# Shaping a nanobody against a copper ion binding protein

A lone phenylalanine sits in a loop at one edge of the target site, which also takes in a helix and the strand beside it. The target is a copper ion binding protein from Cytophagales, and the binder is a 113-residue nanobody.

Target sequence: MIDLKVSDWPGQSDIFQTVEFQTIELPVKGMTCSGCESHVTHAVGELAGVKEVKASYEKGNAIVKYDPDKVEKDKIVEAINKTGYKVVEKPNNQ

Starting nanobody: EVQLVESGGGVVQPGGSLRLSCVASRIIEGINNMAWYRQTPGNQRDWLATIWSSGNKVYADSVKGRFTVSRDNAKNTVYLQMNSLRPEDTALYYCRDNYYDYWGQGTLVTVSS

Modelled complex:
């Protein structure tokens, strides 16, 4: 047996963290300018567990990369809706 | 355990500049989504600026054009460059690691003649 004492290396688990991020595309209506994109990006980015957000008024969407163990999709949707812009569910989002 | 420590606050005249720093006490795998907030007595914390690990930056309208957020990943540090300071910028300034929801203790900025 290898003399590997995981308990003796308190930072060892951090080296092999296996976080599985999810990426979702959320259609968002009401954004008309870059300031609108910033509003959405900030609102979603305040949620713990959000790794990346890209909002585009030109595409009418927000693409969000997040840790599903830290934050649920519904919370992301709620954060966007609180900005005054509206998440529109896709036809196949069931 | 991670601690965030803000520094660089102080007293400055209107029109002046200050640079705030926020240093993580431990190496975090890249500085994640980091933000600056400020708070005056009796009020909620106001968001000012966010910088992502990608380098993307967003600003509140109230500080856009005057404040610049930046980062030095090698030093685990995020900066807030504040220019053209006004008396209404007087506040306690906090940094936050949004991903983990960690807050610093704050650094006081006073803009007064």
């Amino acid at each position: 047996m290898i003399d590997l004492k995981v308990s003796d290396w308190p930072g060892q688990s951090d080296i092999f963290q296996t976080v599985e991020f999810q990426t979702i595309e959320l259609p968002v209506k009401g954004m008309t300018c870059s300031g609108c994109e910033s509003h959405v990006t900030h609102a979603v980015g305040e949620l713990a567990g959000v790794k990346e957000v890209k909002a585009s008024y030109e595409k009418g969407n927000a693409i969000v990369k997040y840790d599903p163990d830290k934050v649920e999709k519904d919370k992301i949707v709620e954060a966007i809706n609180k900005t005054g812009y509206k998440v529109v569910e896709k036809p196949n989002n069931q | 355990e991670v601690q965030l420590v803000e520094s660089g606050g102080g007293v400055v005249q209107p029109g002046g500049s200050l640079r705030l720093s926020c240093v993580a006490s431990r190496i975090i795998e890249g500085i994640n989504n980091m933000a600056w907030y400020r708070q005056t007595p009796g009020n909620q914390r106001d968001w000012l600026a966010t910088i992502w690990s990608s380098g993307n930056k967003v600003y509140a309208d109230s500080v856009k054009g005057r404040f610049t957020v930046s980062r030095d990943n090698a030093k685990n540090t995020v900066y807030l460059q504040m220019n053209s300071l006004r008396p209404e910028d007087t506040a306690l300034y906090y940094c936050r690691d949004n991903y983990y929801d960690y807050w610093g203790q704050g650094t006081l900025v006073t803009v007064s003649s």

Numbering runs sequentially along each chain, without an antibody scheme. All structures and binding changes here are computed predictions, unconfirmed by measurement.

At the start, the binder's W52 in CDR2 spans the target's helix and strand, while its Y99 in CDR3 lies against that phenylalanine, F21. Each trial mutates the best design so far, called the template, and is compared with it.

## Trial 1

With N33A, R96K, N98R and Y99R, would you expect a stronger or weaker binder? Far weaker, by prediction.

In the template, binder N33, R96 and N98 hydrogen-bond to the target's backbone at G45 and E46, and Y99 does so at G49. The variant cannot be placed reliably. Disrupting this network is a plausible cause, but no single mutation can be blamed.

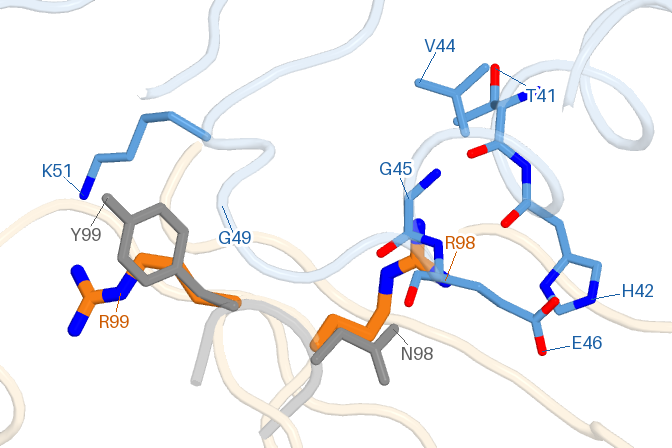
N98R and Y99R on the template's pose near target G45, E46 and G49, with old side chains gray, new ones orange and target residues blue. In every panel, a dashed line is a polar contact in that particular model; a bond that most other predictions lack is treated as absent in the text.

## Trial 2

Can you tell what E29D and W52F do to predicted affinity? They raise it, and both enter the template.

Binder position 29 has no lasting contact either way. The smaller ring at 52 stays against target T41, G45, E52 and V53 but releases V50 and K51. Binder N33 gains a hydrogen bond to the target's K51 backbone, and binder N98 settles against target E46. Phenylalanine may let its neighbours seat better, though its effect is not isolated.

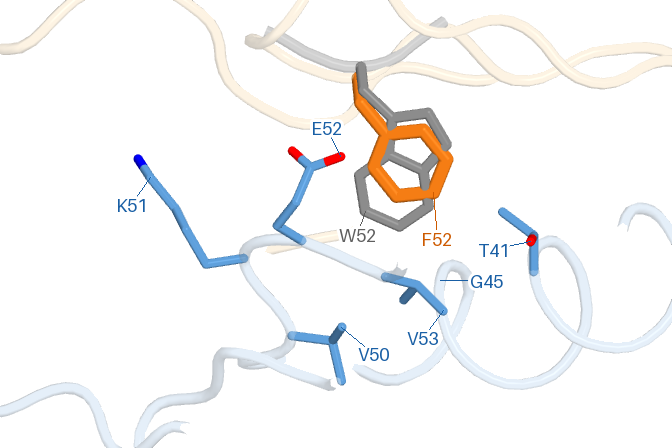
W52F beside target T41, G45, K51 and V53.

## Trial 3

Is modelled binding worse or better with F52L, S54R, R96I and Y100F? Much worse.

No dependable pose emerges. Isoleucine cannot make a side-chain hydrogen bond to the backbone of target E46, leucine removes the ring lying on target G45, and arginine replaces a small serine bonded to target E52. Any of these could contribute.

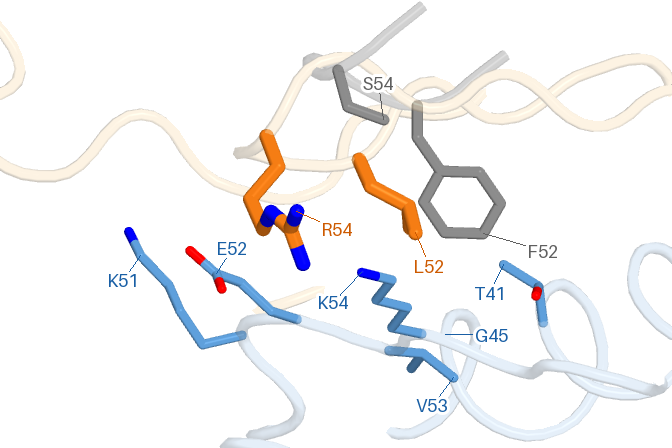
F52L and S54R near target T41, G45 and E52.

## Trial 4

Does Y100S leave predicted binding intact? Yes, essentially untouched, and the template keeps Y100.

The binder's tyrosine only grazes target K70, and serine makes no persistent contact. This ring appears to contribute little here.

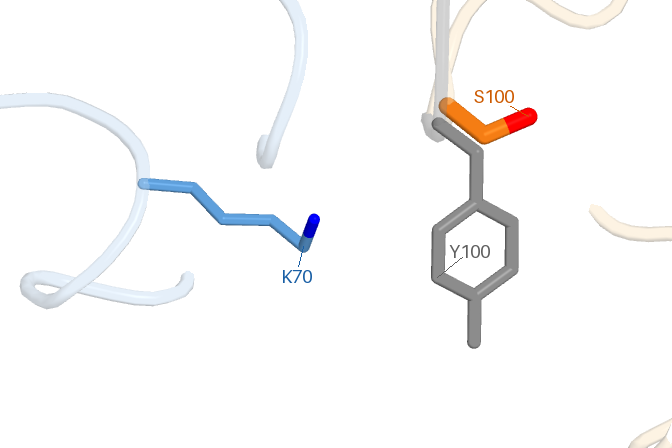
Y100S beside target K70.

## Trial 5

What happens to computed affinity when N33V, N98D, Y99F and Y100W are introduced? It falls steeply.

The variant has no trustworthy pose. Valine lacks the amide with which binder N33 bonds to the backbone of target V50 and K51. Phenylalanine lacks the hydroxyl that presumably links binder Y99 to target D67, and aspartate puts a negative charge near target E46. Their separate costs are unknown.

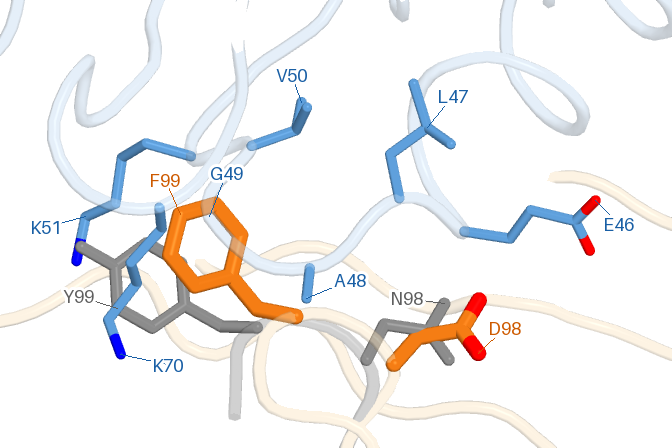
Y99F and N98D on the template's pose near target E46, G49 and K70.

## Trial 6

If just N98D and Y99L are made, would you call the result stronger or weaker? The prediction is far weaker.

Again the binder's position is uncertain. Unlike asparagine, charged aspartate cannot donate a side-chain hydrogen bond to the backbone of target G45, and it may repel target E46. Leucine offers neither a ring for target F21 nor a hydroxyl for D67.

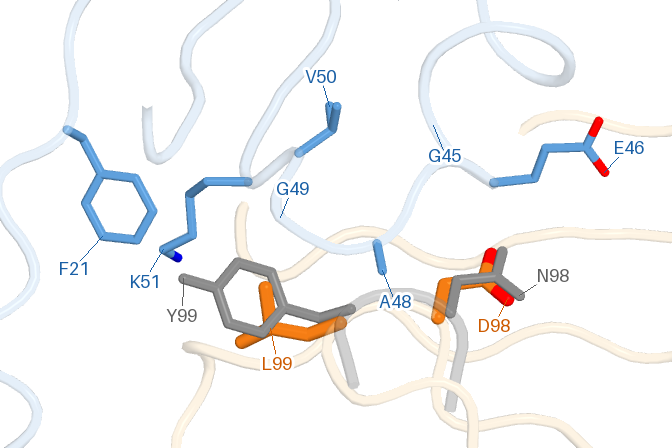
Y99L and N98D near target F21, G45 and E46.

## Trial 7

What would you say F52E does to predicted affinity? It lowers it.

The binder's phenylalanine rests on target T41, G45, E52 and V53, whereas glutamate merely brushes T41 and V53. Binder S54 also loses its hydrogen bond to target E52. This single mutation suggests that the patch prefers a broad nonpolar face to an acid placed beside the target's own glutamate.

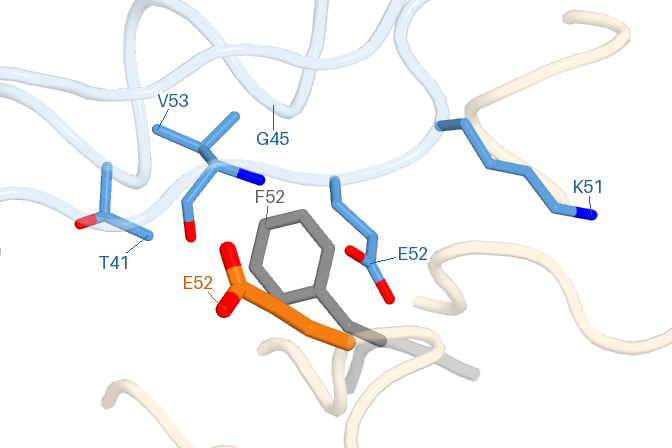
Binder F52E beside target T41, E52 and V53.

## Trial 8

Is binding predicted to be worse or better with S53T? Better, so T53 joins the template.

Serine and threonine both touch target K51 and E52 only lightly, so the contacts do not explain the gain. Threonine's branched side chain might steady CDR2.

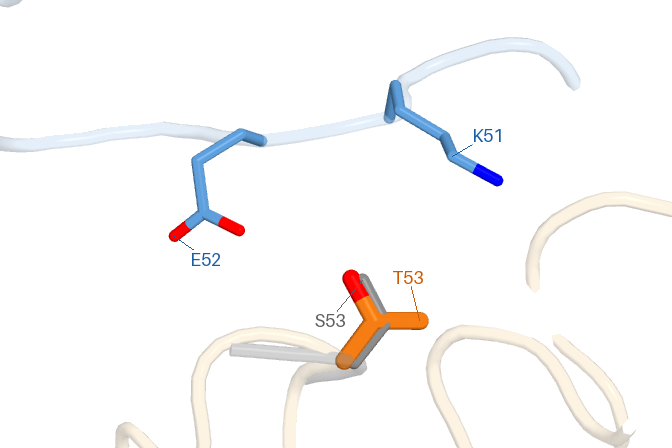
S53T beside target K51 and E52.

## Trial 9

Do T53S and V58Y leave modelled binding intact? No, they impair it severely.

Restoring serine undoes the previous gain and drops the light contact with target K51 and E52. Tyrosine meets target S38 and T41 just as valine does, while binder Y99 loses its hydrogen bond to target D67. The bulkier residue at 58 may shift how the binder sits.

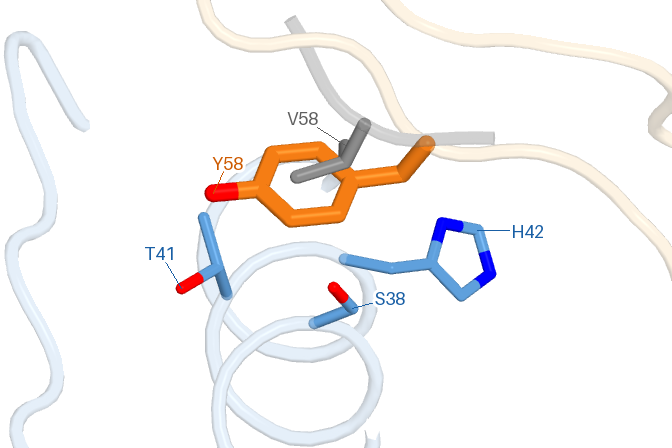
V58Y beside target S38, T41 and H42.

## Trial 10

How does expected affinity respond to N33I, S54N, V58S and Y99D? It drops sharply.

No reliable complex is predicted. Aspartate is probably a poor substitute for a ring lying across target F21, G49 and V50. Isoleucine also removes the binder's amide at 33, and serine offers less nonpolar surface to target S38 and T41.

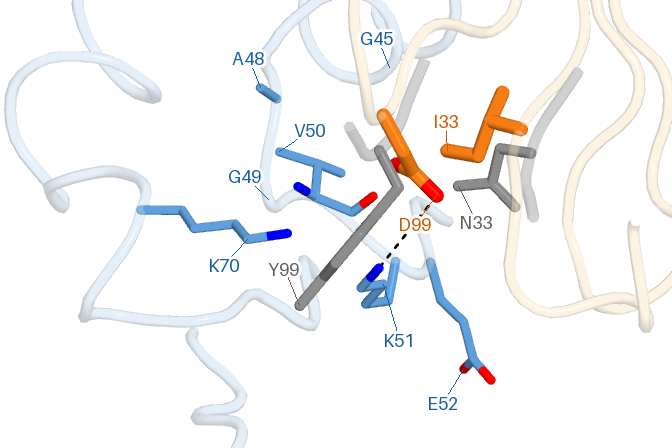
Y99D and N33I near target G49, V50 and K51.

## Trial 11

Would F52M, T53F, Y99M and D101N make a stronger or weaker binder? Weaker, as computed.

Binder F53 now leans on target K51, but M52 loses target G45, and N101 gives up a faint touch on target A48. Binder M99 keeps the backbone hydrogen bond to target G49 and the packing against F21 and V50, yet loses K51, D67 and K70. Flexible methionines seem to replace the rings only in part.

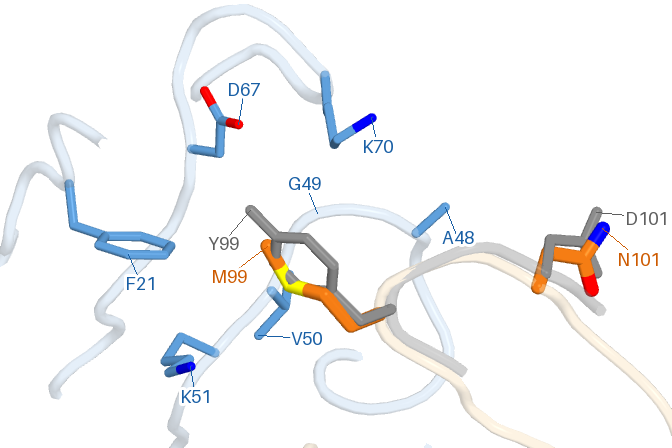
Y99M and D101N near target F21, A48, G49 and D67.

## Trial 12

Can you tell what I31L, G55D, N56L and V58L do to predicted affinity? They raise it, and all four pass into the template.

Leucine at binder position 58 keeps target S38 and T41 and extends to H42. Binder positions 31 and 55 form no stable contacts, and L56 only skims target T41. Elsewhere, binder Y99 gains packing against target D67, while binder S54 loses its bond to target E52. Fuller coverage of the helix could explain the gain, but the credit belongs to the group.

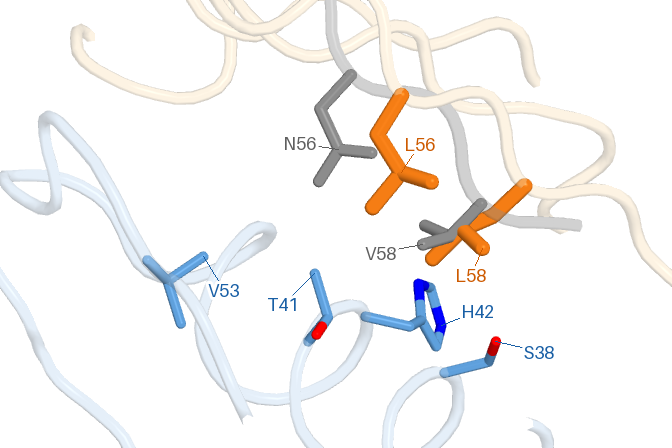
V58L and N56L near target S38, T41 and H42.

## Trial 13

Is computed binding worse or better with I28G, T50I, F52T and R96A? Far worse.

The variant finds no convincing placement. Threonine is probably too small to cover target T41, G45 and V53 as phenylalanine does, and alanine cannot replace arginine's bond to the backbone of target E46.

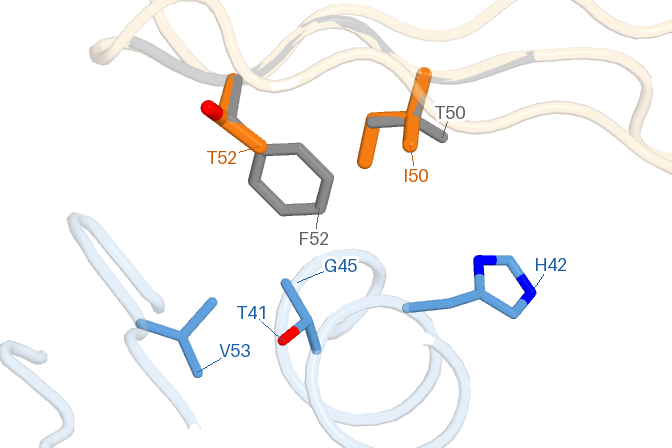
F52T and T50I on the template's pose near target T41, H42 and G45.

## Trial 14

Does predicted binding stay intact with T50I, T53N, L58I and R96H? No, it suffers badly.

The pose is too uncertain to read new contacts. Histidine may be too short to reach the backbone of target E46, and isoleucine's earlier branching may fit the helix less well than leucine does. The two lost threonines could matter too.

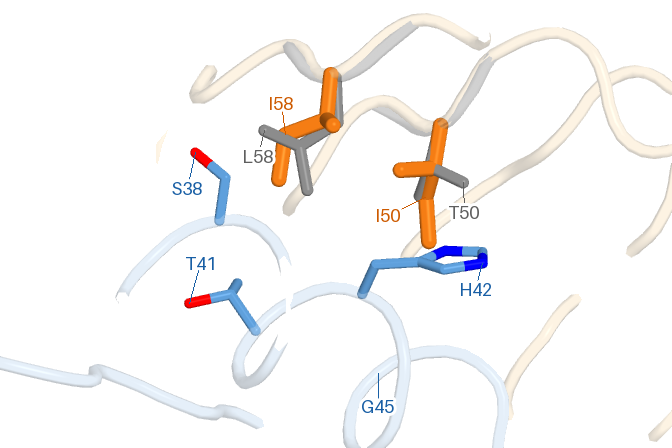
L58I and T50I on the template's pose near target S38, T41 and H42.

## Trial 15

What happens to modelled affinity when I28Y is introduced? It holds about steady, and the template keeps I28.

Neither side chain engages the target consistently, so the added ring apparently has nothing to grip.

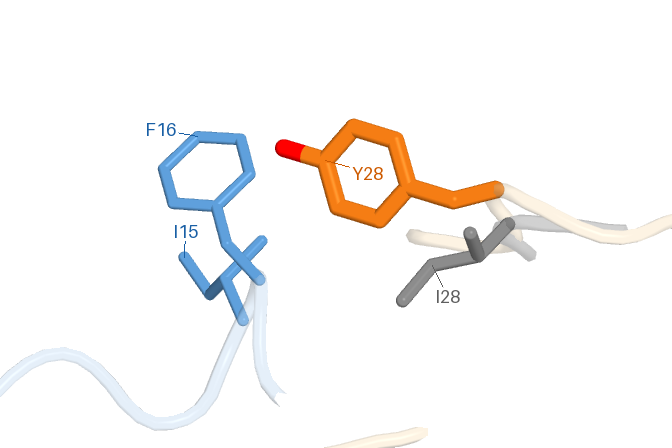
I28Y with target I15 and F16.

## Trial 16

Given N32Y, R96K, N98W and Y99W, would you expect a stronger or weaker binder? Much weaker, by prediction.

Binder W98 lies on target H42, G45 and E46, and W99 keeps tyrosine's packing partners. However, the mutated positions lose their hydrogen bonds to target K51, E46, G45, G49 and D67, and binder Y100 leaves target K70. Bulk seems a poor trade for well-placed polar groups, and lysine keeps arginine's charge without keeping its contact.

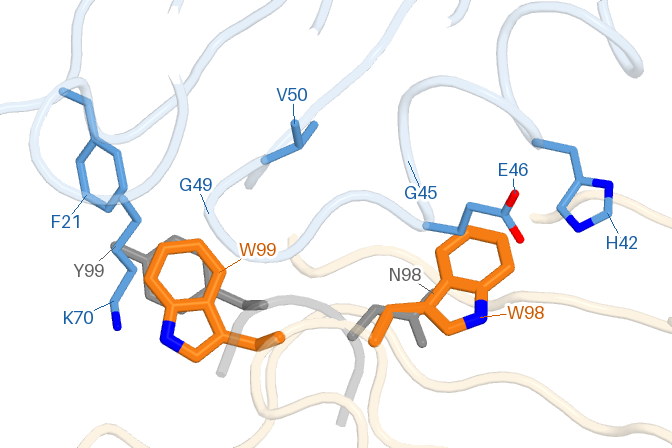
Y99W and N98W near target F21, H42, E46 and G49.

## Trial 17

What do you think I28T, G30D, T53S and Y100D do to computed affinity? They lower it greatly.

Binder S53 gains a hydrogen bond to target E52, and binder D100 forms a salt bridge with target K70, while positions 28 and 30 remain unengaged. Yet binder Y99 loses both its bond and its packing with target D67. Perhaps the new acid disturbs that corner, outweighing the added polar contacts.

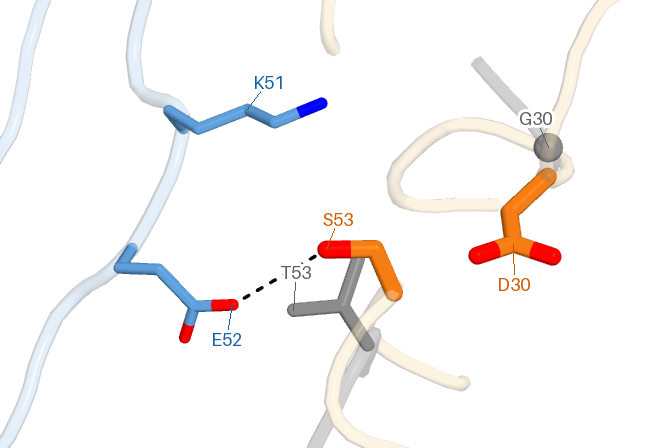
T53S and G30D with target K51 and E52.

## Trial 18

Is binding expected to be worse or better with N33Q, F52W, L58S and Y99W? Worse, by a wide margin.

No credible pose results. Glutamine may overshoot the backbone of target K51, serine removes leucine's nonpolar cover of the helix, and tryptophan at 99 lacks the hydroxyl for target D67. Tryptophan at 52 is accommodated in the starting design, so it is unlikely to be the whole cause.

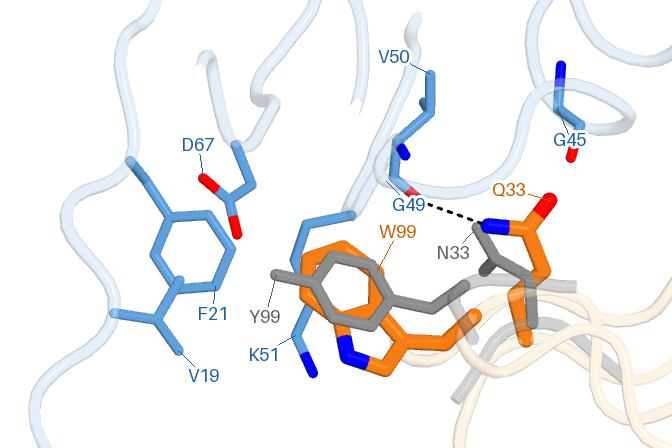
Y99W and N33Q near target F21, K51 and D67.

## Trial 19

Do N32D and Y99L leave predicted binding intact? No, they impair it.

Binder D32 turns a hydrogen bond with target K51 into a salt bridge, and contacts with target E52 return. Binder N33 switches from the target's K51 backbone to that of G45, and N98 loses its packing against target E46. Binder L99 keeps target F21 and the G49 backbone bond but gives up D67 and K70, which may outweigh the gains. Since Y99L still yields a pose here, N98D looks more suspect in trial 6, although the templates differ.

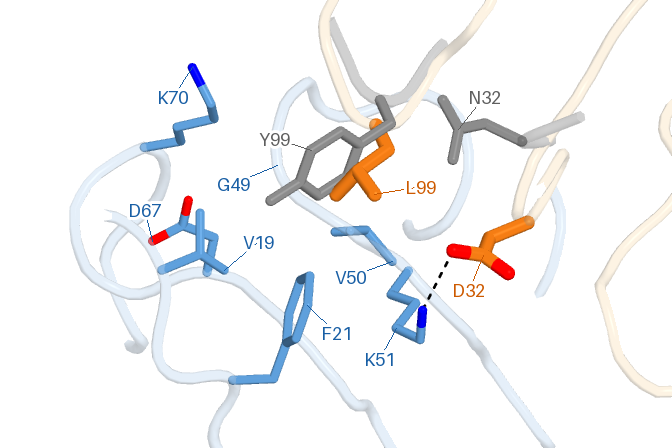
Y99L and N32D near target F21, K51, D67 and K70.

## What this target wants

The best design comes from trial 12 and is predicted to bind far better than the start. It carries E29D, I31L, W52F, S53T, G55D, N56L and V58L.

Final nanobody: EVQLVESGGGVVQPGGSLRLSCVASRIIDGLNNMAWYRQTPGNQRDWLATIFTSDLKLYADSVKGRFTVSRDNAKNTVYLQMNSLRPEDTALYYCRDNYYDYWGQGTLVTVSS

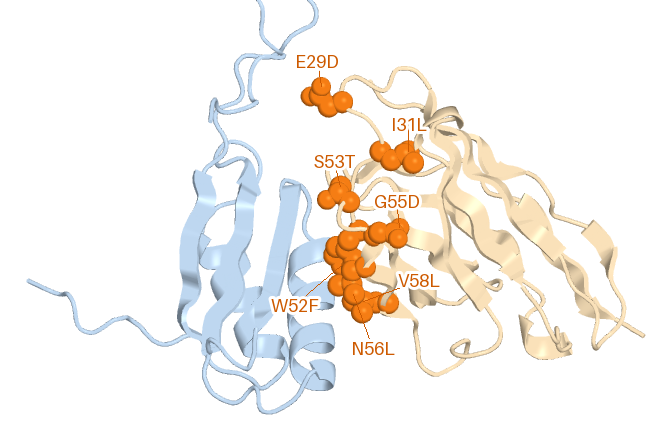
The final complex, with the target pale blue, the binder pale orange and side chains that differ from the start as orange spheres.

The predictions favor nonpolar side chains of moderate size along the target's helix: phenylalanine at binder position 52, over target T41, G45 and the neighbouring V53, and leucine at 58, against target S38, T41 and H42. Both arrive with other mutations. Only threonine at 53 is a gain shown in isolation, and its contacts do not explain it.

They also favor keeping the binder's polar network: N32 for target K51, and N33, R96 and N98 for the target's backbone. Tyrosine at binder position 99 combines a ring for target F21 with hydrogen bonds to G49 and D67. Every variant altering these residues fares worse, though none is tested alone.

The predictions argue against an acid at binder position 52 and, less directly, against acids at 98 and 99 or trading hydrogen bonds for bulk. Positions 28 and 100 each tolerate the single substitution tried, while neither variant with a new salt bridge improves predicted binding.